The target is a helix-turn-helix domain-containing protein from Morganellaceae, and the sequence used may be just one domain of it. The binding site covers a short helix, the loop that follows it, and the N-terminus. The binder is an antibody Fv.

Target sequence: MNIGRALDICLERRRMSKSELARLSTLSKSYLTRLTNNERVPNLETLEKICHALNVPLSIFIFLSSDNSEIENISQSLKDKMDGILQELLEEDDEIQLPK

Starting Fv: VH: EVQLVESGGGLVQPGGSLRLSCAASGFTLSNYLMHWVRQAPGKGLEWVASINSKLSSTSYADSVKGRFTISADTSKNTAYLQMNSLRAEDTAVYYCARNGADIYSDNDDQDYIAYWGQGTLVTVSS VL: DIQMTQSPSSLSASVGDRVTITCRASQSIDDDLAWYQQKPGKAPKLLIYSASSLQSGVPSRFSGSRSGTDFTLTISSLQPEDFATYYCQQRYDTPRTFGQGTKVEIK

Here is the predicted structure of the unmutated complex.
Amino acid sequence: MNIGRALDICLERRRMSKSELARLSTLSKSYLTRLTNNERVPNLETLEKICHALNVPLSIFIFLSSDNSEIENISQSLKDKMDGILQELLEEDDEIQLPK
Amino acid sequence: EVQLVESGGGLVQPGGSLRLSCAASGFTLSNYLMHWVRQAPGKGLEWVASINSKLSSTSYADSVKGRFTISADTSKNTAYLQMNSLRAEDTAVYYCARNGADIYSDNDDQDYIAYWGQGTLVTVSS
Amino acid sequence: DIQMTQSPSSLSASVGDRVTITCRASQSIDDDLAWYQQKPGKAPKLLIYSASSLQSGVPSRFSGSRSGTDFTLTISSLQPEDFATYYCQQRYDTPRTFGQGTKVEIK
Repeated sequence: MNIGRALDICLERRRMSKSELARLSTLSKSYLTRLTNNERVPNLETLEKICHALNVPLSIFIFLSSDNSEIENISQSLKDKMDGILQELLEEDDEIQLPK
Repeated sequence: EVQLVESGGGLVQPGGSLRLSCAASGFTLSNYLMHWVRQAPGKGLEWVASINSKLSSTSYADSVKGRFTISADTSKNTAYLQMNSLRAEDTAVYYCARNGADIYSDNDDQDYIAYWGQGTLVTVSS
Repeated sequence: DIQMTQSPSSLSASVGDRVTITCRASQSIDDDLAWYQQKPGKAPKLLIYSASSLQSGVPSRFSGSRSGTDFTLTISSLQPEDFATYYCQQRYDTPRTFGQGTKVEIK
């Protein structure tokens, strides 16, 4: 599991700095740096704060943090479809209009 | 009581290999970020490598990348540093070290290296 | 890499003197700096964390401060047991880096 990779991907996709994420999540910039370096393991409450501030569903964050060994038993075709769906959800979140 | 005991140092020829061990007691090793820090004779401190064994995440100084591997065996509560392709400039006392806070803490104040072993000497010489 | 430059490299002082050691970071590191004391033949000991916070069990004559990228360790009244080498260390980014050390000799 690579939490730092998931954070870096989400920050890049949202064009958000760690300083801005710290303000929005009420976490210290120093703590977020520890997470991006994989030096800490966040609890669920902390993950929820981070994902809320990033406007990324927790399930998507967890998937981004997964490594190939955790999903190696599903077909490559399904992995490719899941990656496509995730990219569309992240782009849609950038331009979000809440559904009615 | 937190204790870190390094072993495995000695004399080795350039190009050789050596594995250092760090036996931990008084805490569960996988709950903490672990480090190796070295000090050449008469010189300052140099960070070498770190491991978060819970995430299987490692990091290395540029001077040792590709040659050294940090690892842990949680069943033995022991960290290791595998040193390959040793050079004269790797001659140093090697310290095993631990951060003050565990990896689950959200308290940033104690997240500095706070516990150190006694060190083990590695001499790389013809 | 973030370089930490300590000054002076060494100093001699008398018991009771006020001693000041500085450490300059090559870039902003916020308060992500620690000070360590190392006596001959011993492992380092953490004195100050987060630039200015005193570690438990460390005498109050030790203090730390920050001005921009310049960090200062002060010993307000030097004692015989303070003979040691002092290192700063940043944890802002990987690789963690130490200053080259300042040797304090008591005369």

All structures and outcomes here are model predictions, and none comes from an experiment. Antibody residues are marked HC or LC and numbered sequentially along each chain, while unmarked residues belong to the target. Each mutant is built on and compared with the working design, meaning the best one so far.

The first mutant, LC T94K, ranks about the same as the start. LC Thr94 only grazes Asn37 and Glu39, whereas the longer lysine lies against Asn37 and hydrogen bonds to its backbone. That extra contact brings no net benefit, so threonine stays.

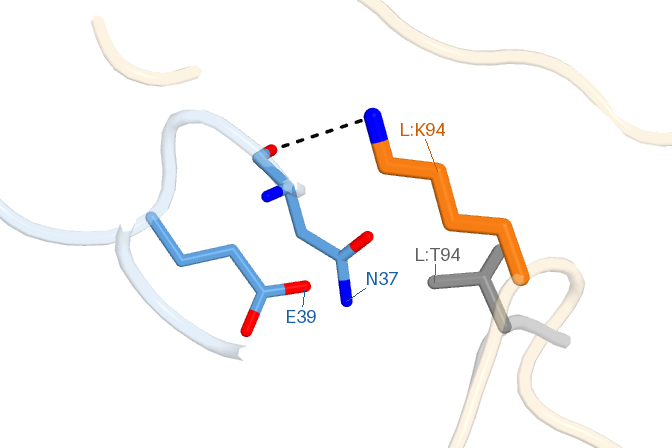
LC T94K beside target Asn37 and Glu39, with the old side chain in gray, the new one in orange and target residues in blue. Each close-up shows one of several predicted models, with close polar atoms joined by dashes; the discussion ignores those that don't recur across predictions.

HC S105N leaves predicted affinity essentially unchanged. This CDR-H3 residue makes a backbone hydrogen bond with Arg40 as either serine or asparagine, which suggests the contact depends little on the side chain.

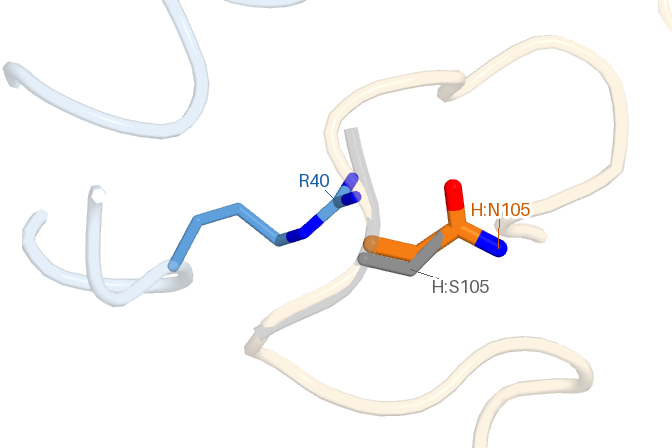
HC S105N with target Arg40.

With HC N107D, the ranking again holds level. The backbone hydrogen bond between HC Asn107 and Arg40 goes, and the aspartate only brushes that arginine. Although the target is basic here, the added negative charge forms no salt bridge.

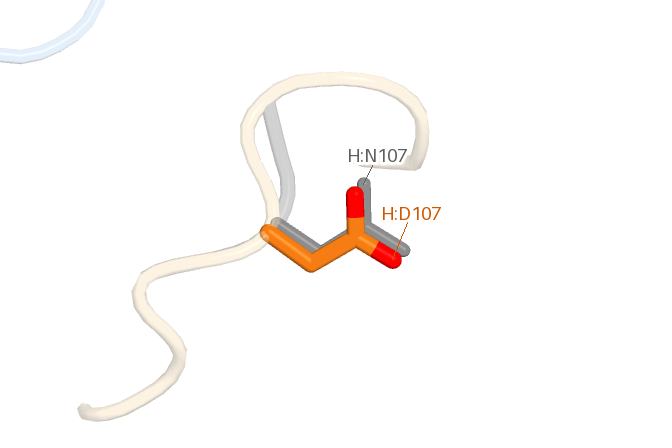
HC N107D, with no target residue near enough to be drawn.

HC L33S ranks far worse. In CDR-H1, HC Leu33 packs against Glu39, and serine hardly reaches it. HC Leu55 also shifts from Ile3 toward Glu39 and Arg40. The leucine's bulk probably helps seat the target loop, so it is retained.

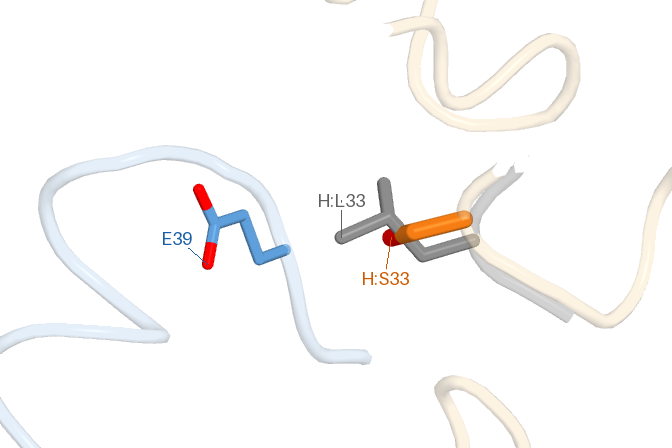
HC L33S with target Glu39.

Predicted affinity is about the same for HC D108E. HC Asp108 touches and hydrogen bonds to Ser30, while the longer glutamate bonds to Ser28 instead. Trading one serine partner for another appears to be an even exchange.

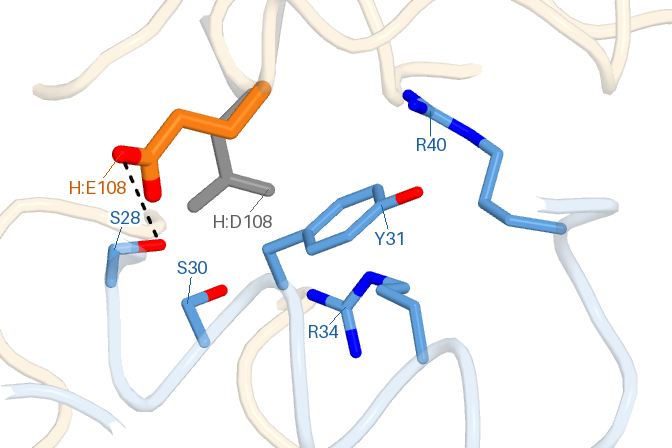
HC D108E among target Ser28, Ser30, Tyr31, Arg34 and Arg40.

The double mutant HC D108Q/LC R91E also ranks level with the start. LC Arg91 sits near the like-charged Arg34, and glutamate turns that pairing into a salt bridge. However, both positions give up their hydrogen bonds to Ser30, and HC Gln108 finds no stable partner. The gain and the losses may cancel.

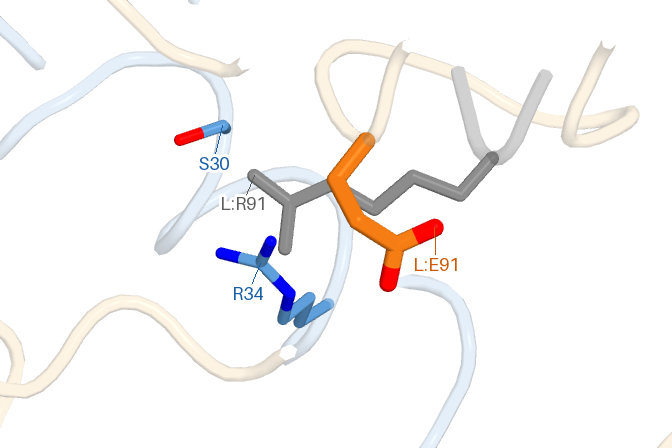
LC R91E with target Ser30 and Arg34.

HC S57Q/D108H ranks better and becomes the working design. In CDR-H2, HC Ser57 only rests on Asn38. Glutamine is long enough to pack against Asn2 as well, and it hydrogen bonds to Asn38 and the Met1 backbone. Nearby, HC Leu55 gains a backbone-to-backbone hydrogen bond with Met1.

HC His108, meanwhile, gives up Ser30 to pack against the Tyr31 ring. A firmer hold on the N-terminus is a plausible explanation, but the mutations arrive together and neither can be credited alone.

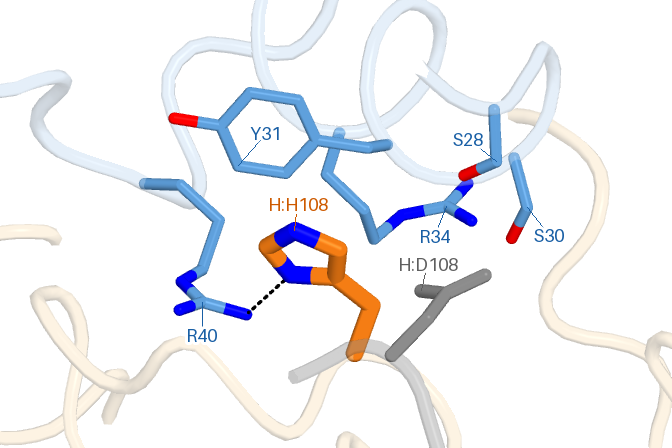
HC D108H among target Ser28, Ser30, Tyr31, Arg34 and Arg40.

For HC L33Y, the ranking is far worse. The mutant yields no reliable pose, so I can't say what replaces the leucine's packing on Glu39. Tyrosine may be too large, and given the serine result, this spot seems to favor a medium-sized hydrophobic side chain.

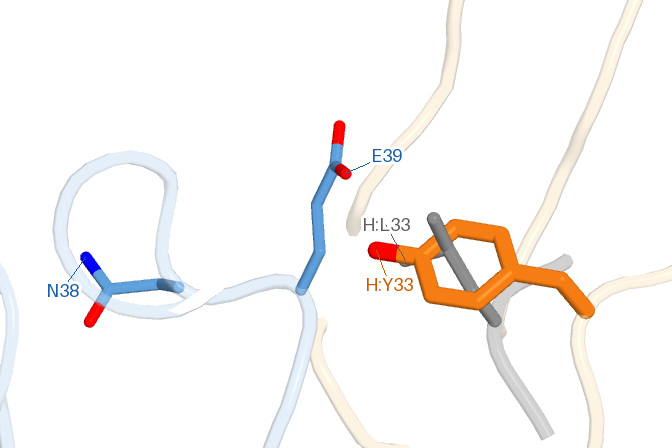
HC L33Y with target Asn38 and Glu39.

Predicted affinity falls with HC D111Y. HC Asp111 forms a salt bridge with Arg40, despite lying near the like-charged Glu39. Tyrosine packs against Arg34, Glu39 and Arg40 and hydrogen bonds to the Glu39 backbone, but the salt bridge is gone, as is the bond from LC Arg91 to Ser30. The charge pair appears to be worth more than the broader packing.

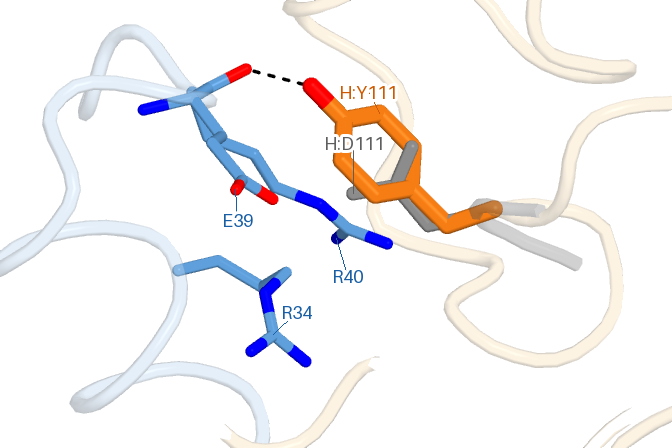
HC D111Y with target Arg34, Glu39 and Arg40.

LC Y92L/T94S makes no real difference to the ranking. Leucine lacks the hydroxyl of LC Tyr92 and loses its hydrogen bond to Lys29, though the backbone bond with Arg34 persists. LC Ser94 skims Asn37 much as threonine does. Neither original side chain looks essential, but the working design stays as it is.

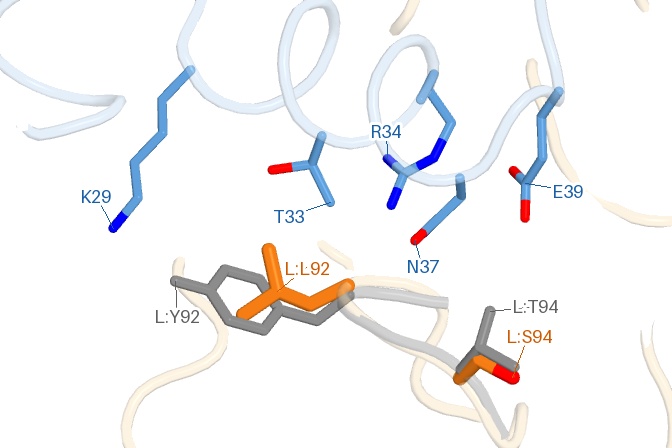
LC Y92L/T94S with target Lys29, Thr33, Arg34, Asn37 and Glu39.

Predicted affinity rises with HC A114L/LC D93G, and both mutations are carried forward. HC position 114 has no steady target contact as alanine or leucine, and LC Gly93 drops the aspartate's faint contacts with Arg34 and Asn37.

Direct contacts therefore don't explain the gain. Elsewhere, HC Asp106 and HC Asp109 pick up backbone hydrogen bonds with Arg40, and HC Asn107 settles against Tyr31. An indirect effect on loop shape is possible, from either mutation or both.

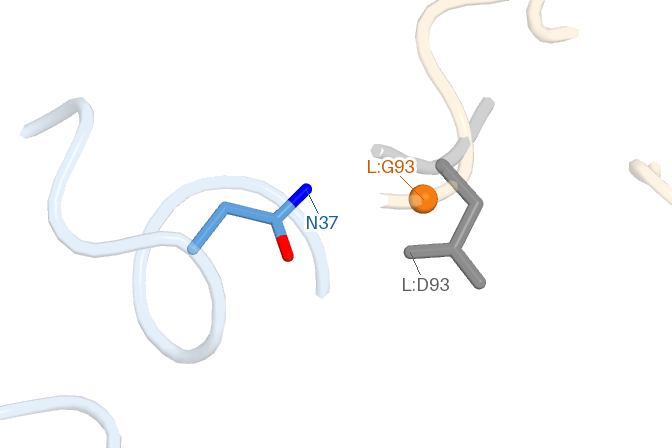
LC D93G with target Asn37.

HC L55V/D109K ranks far worse. HC Leu55 nestles among Met1, Ile3, Asn38 and Val41 and bonds backbone to backbone with Met1, whereas the shorter valine only grazes Met1 and Val41. HC Lys109 keeps its backbone bond with Arg40, though it brings positive charge to a basic surface. Lost packing is the likelier cause, but this pair doesn't isolate it.

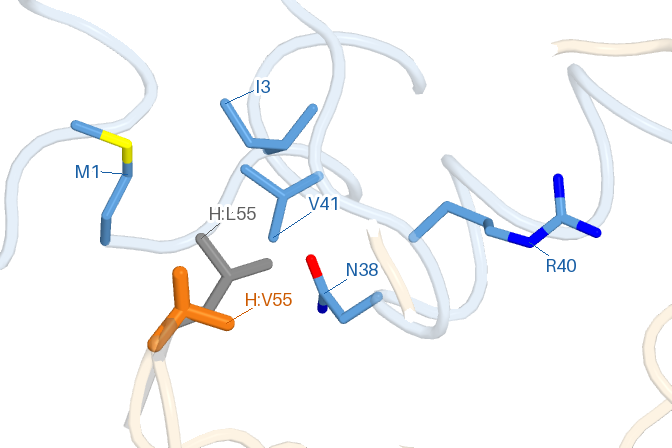
HC L55V with target Met1, Ile3, Asn38, Arg40 and Val41.

With HC L55F/N107D, predicted affinity is much lower. Phenylalanine still packs on Met1 and Val41 but loses Ile3, Asn38 and the backbone bond, so hydrophobicity without the matching shape may not be enough.

HC N107D was neutral earlier, but in this working design HC Asn107 packs on Leu27 and Tyr31 and hydrogen bonds to Ser28. Aspartate loses all of that, so both mutations could contribute.

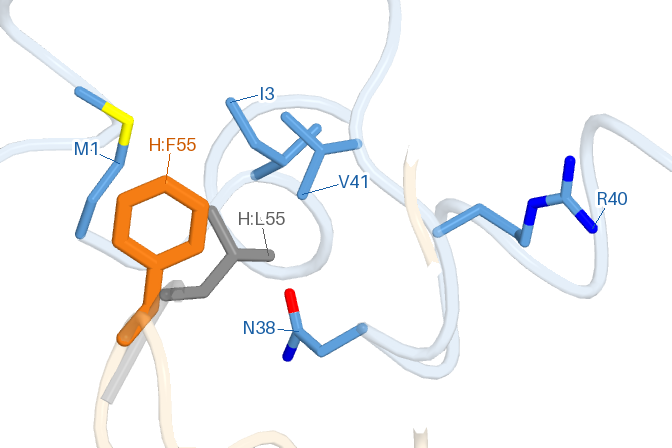
HC L55F with target Met1, Ile3, Asn38, Arg40 and Val41.

HC L55T/LC D32S also ranks far worse. Threonine, shorter and more polar than leucine, makes only glancing contact with Met1, Asn38 and Val41. In CDR-L1, serine removes the salt bridge between LC Asp32 and Arg34. The penalty could come from either loss or both.

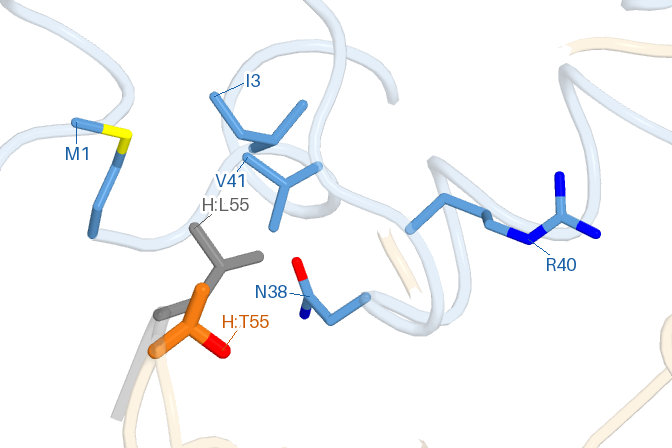
HC L55T with target Met1, Ile3, Asn38, Arg40 and Val41.

Predicted affinity is higher for HC I103F, which becomes the working design. HC Ile103 packs on Val41 and forms a backbone-to-backbone hydrogen bond with it. Phenylalanine keeps both, extends the packing across Glu39 and Arg40, and adds a backbone bond with Arg40.

The broad ring probably covers the nonpolar parts of this loop more fully. Other CDR-H3 contacts rearrange too: HC His108 takes over from HC Asn107 against Tyr31, and HC Asp109 switches from Arg40 to Ser30.

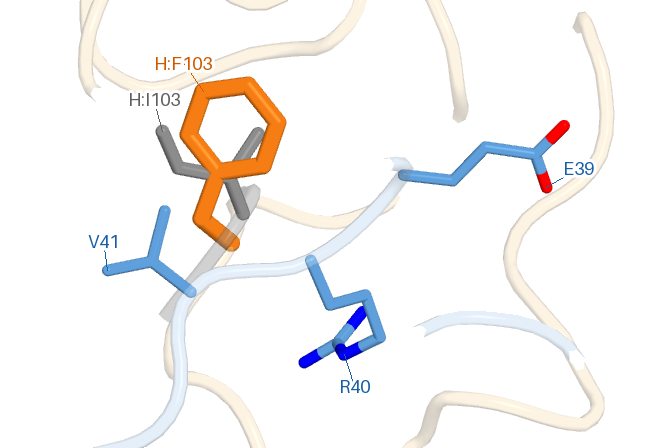
HC I103F with target Glu39, Arg40 and Val41.

LC T94P ranks about the same. Proline sits more snugly against Asn37 than threonine does, but as with lysine, closer contact here brings no evident gain. Threonine stays.

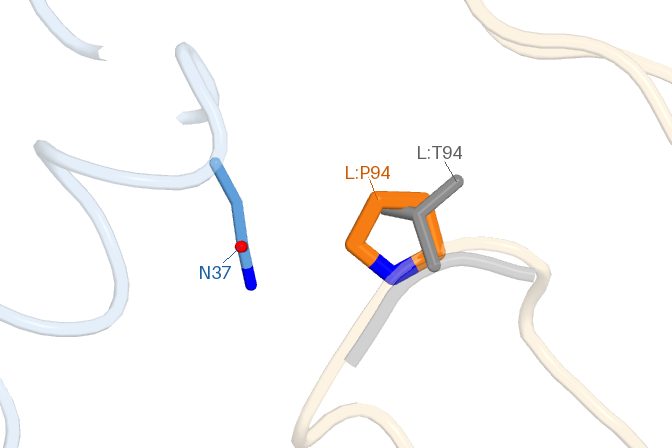
LC T94P with target Asn37.

Predicted affinity holds steady with HC Y104F/H108N. HC Phe104 packs on Val41 as tyrosine does, suggesting the hydroxyl is dispensable. HC Asn108 keeps the histidine's contacts with Tyr31 and Arg40 and hydrogen bonds to Ser30 in place of Ser28. The pair is tolerated but not carried forward.

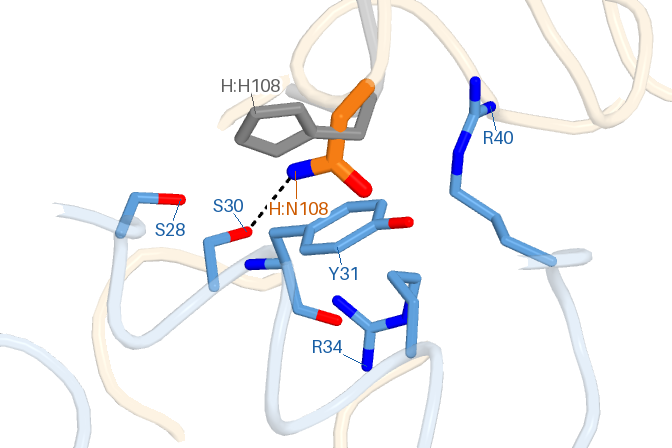
HC H108N among target Ser28, Ser30, Tyr31, Arg34 and Arg40.

On its own, HC L55V ranks far worse. Valine barely reaches Met1 and Asn38 and loses Ile3, Val41 and the backbone bond with Met1. Its neighbors loosen too: HC Lys54 leaves Val41, and HC Gln57 loses its packing on Met1 and its hydrogen bond to Asn2. This mutation alone is enough for a large penalty, probably because leucine's length and shape position CDR-H2 against the N-terminus.

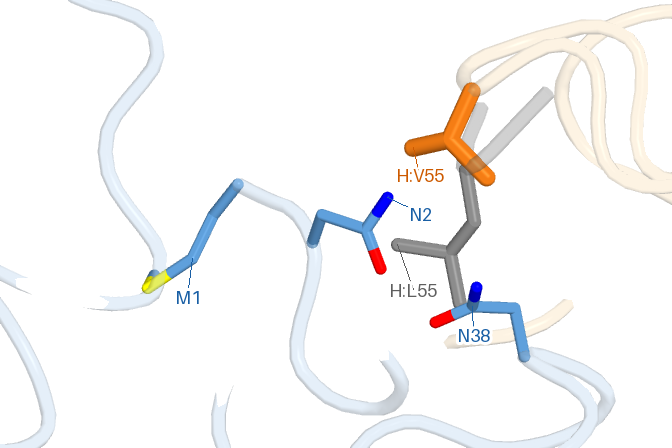
HC L55V with target Met1, Asn2 and Asn38, the old binder overlaid on the new pose.

The best design overall carries HC S57Q/I103F/D108H/A114L and LC D93G. It ranks far better than the start, and its interface is predicted with confidence.

Final Fv: VH: EVQLVESGGGLVQPGGSLRLSCAASGFTLSNYLMHWVRQAPGKGLEWVASINSKLSQTSYADSVKGRFTISADTSKNTAYLQMNSLRAEDTAVYYCARNGADFYSDNHDQDYILYWGQGTLVTVSS VL: DIQMTQSPSSLSASVGDRVTITCRASQSIDDDLAWYQQKPGKAPKLLIYSASSLQSGVPSRFSGSRSGTDFTLTISSLQPEDFATYYCQQRYGTPRTFGQGTKVEIK

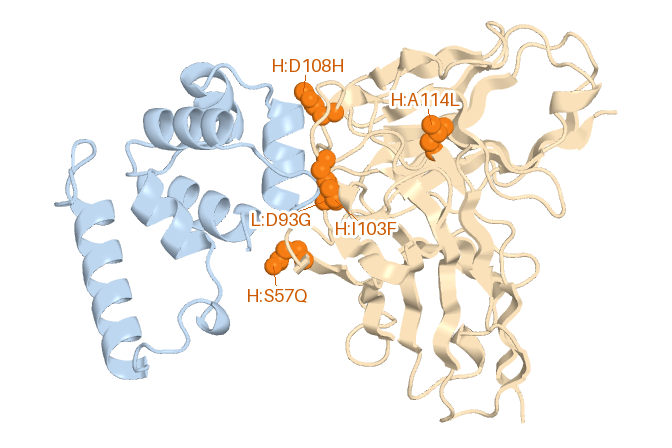
The final complex, with the target in pale blue, the binder in pale orange and side chains that differ from the start as orange spheres.

For this target, the predictions favor closely fitted hydrophobic side chains against the Asn38 to Val41 loop and the adjacent N-terminus. That means HC Leu55 among Met1, Ile3, Asn38 and Val41, HC Leu33 against Glu39, and HC Phe103 across Glu39, Arg40 and Val41. HC Gln57 adds polar reach to Asn2, though its benefit is seen only together with HC His108. Likewise, HC Leu114 and LC Gly93 are supported only as a pair.

Around that core, the predictions favor an acidic residue at HC 111 for Arg40. The final model also pairs LC Asp32 with Arg34, LC Asp30 with Lys29 and LC Arg96 with Glu39, although none of these is tested alone. HC positions 105 and 108 and LC position 94 look tolerant, and extra contact with Asn37 gains little. The changes to avoid are shrinking or enlarging either of the leucines at HC 33 and 55, and trading the Arg40 salt bridge for aromatic packing.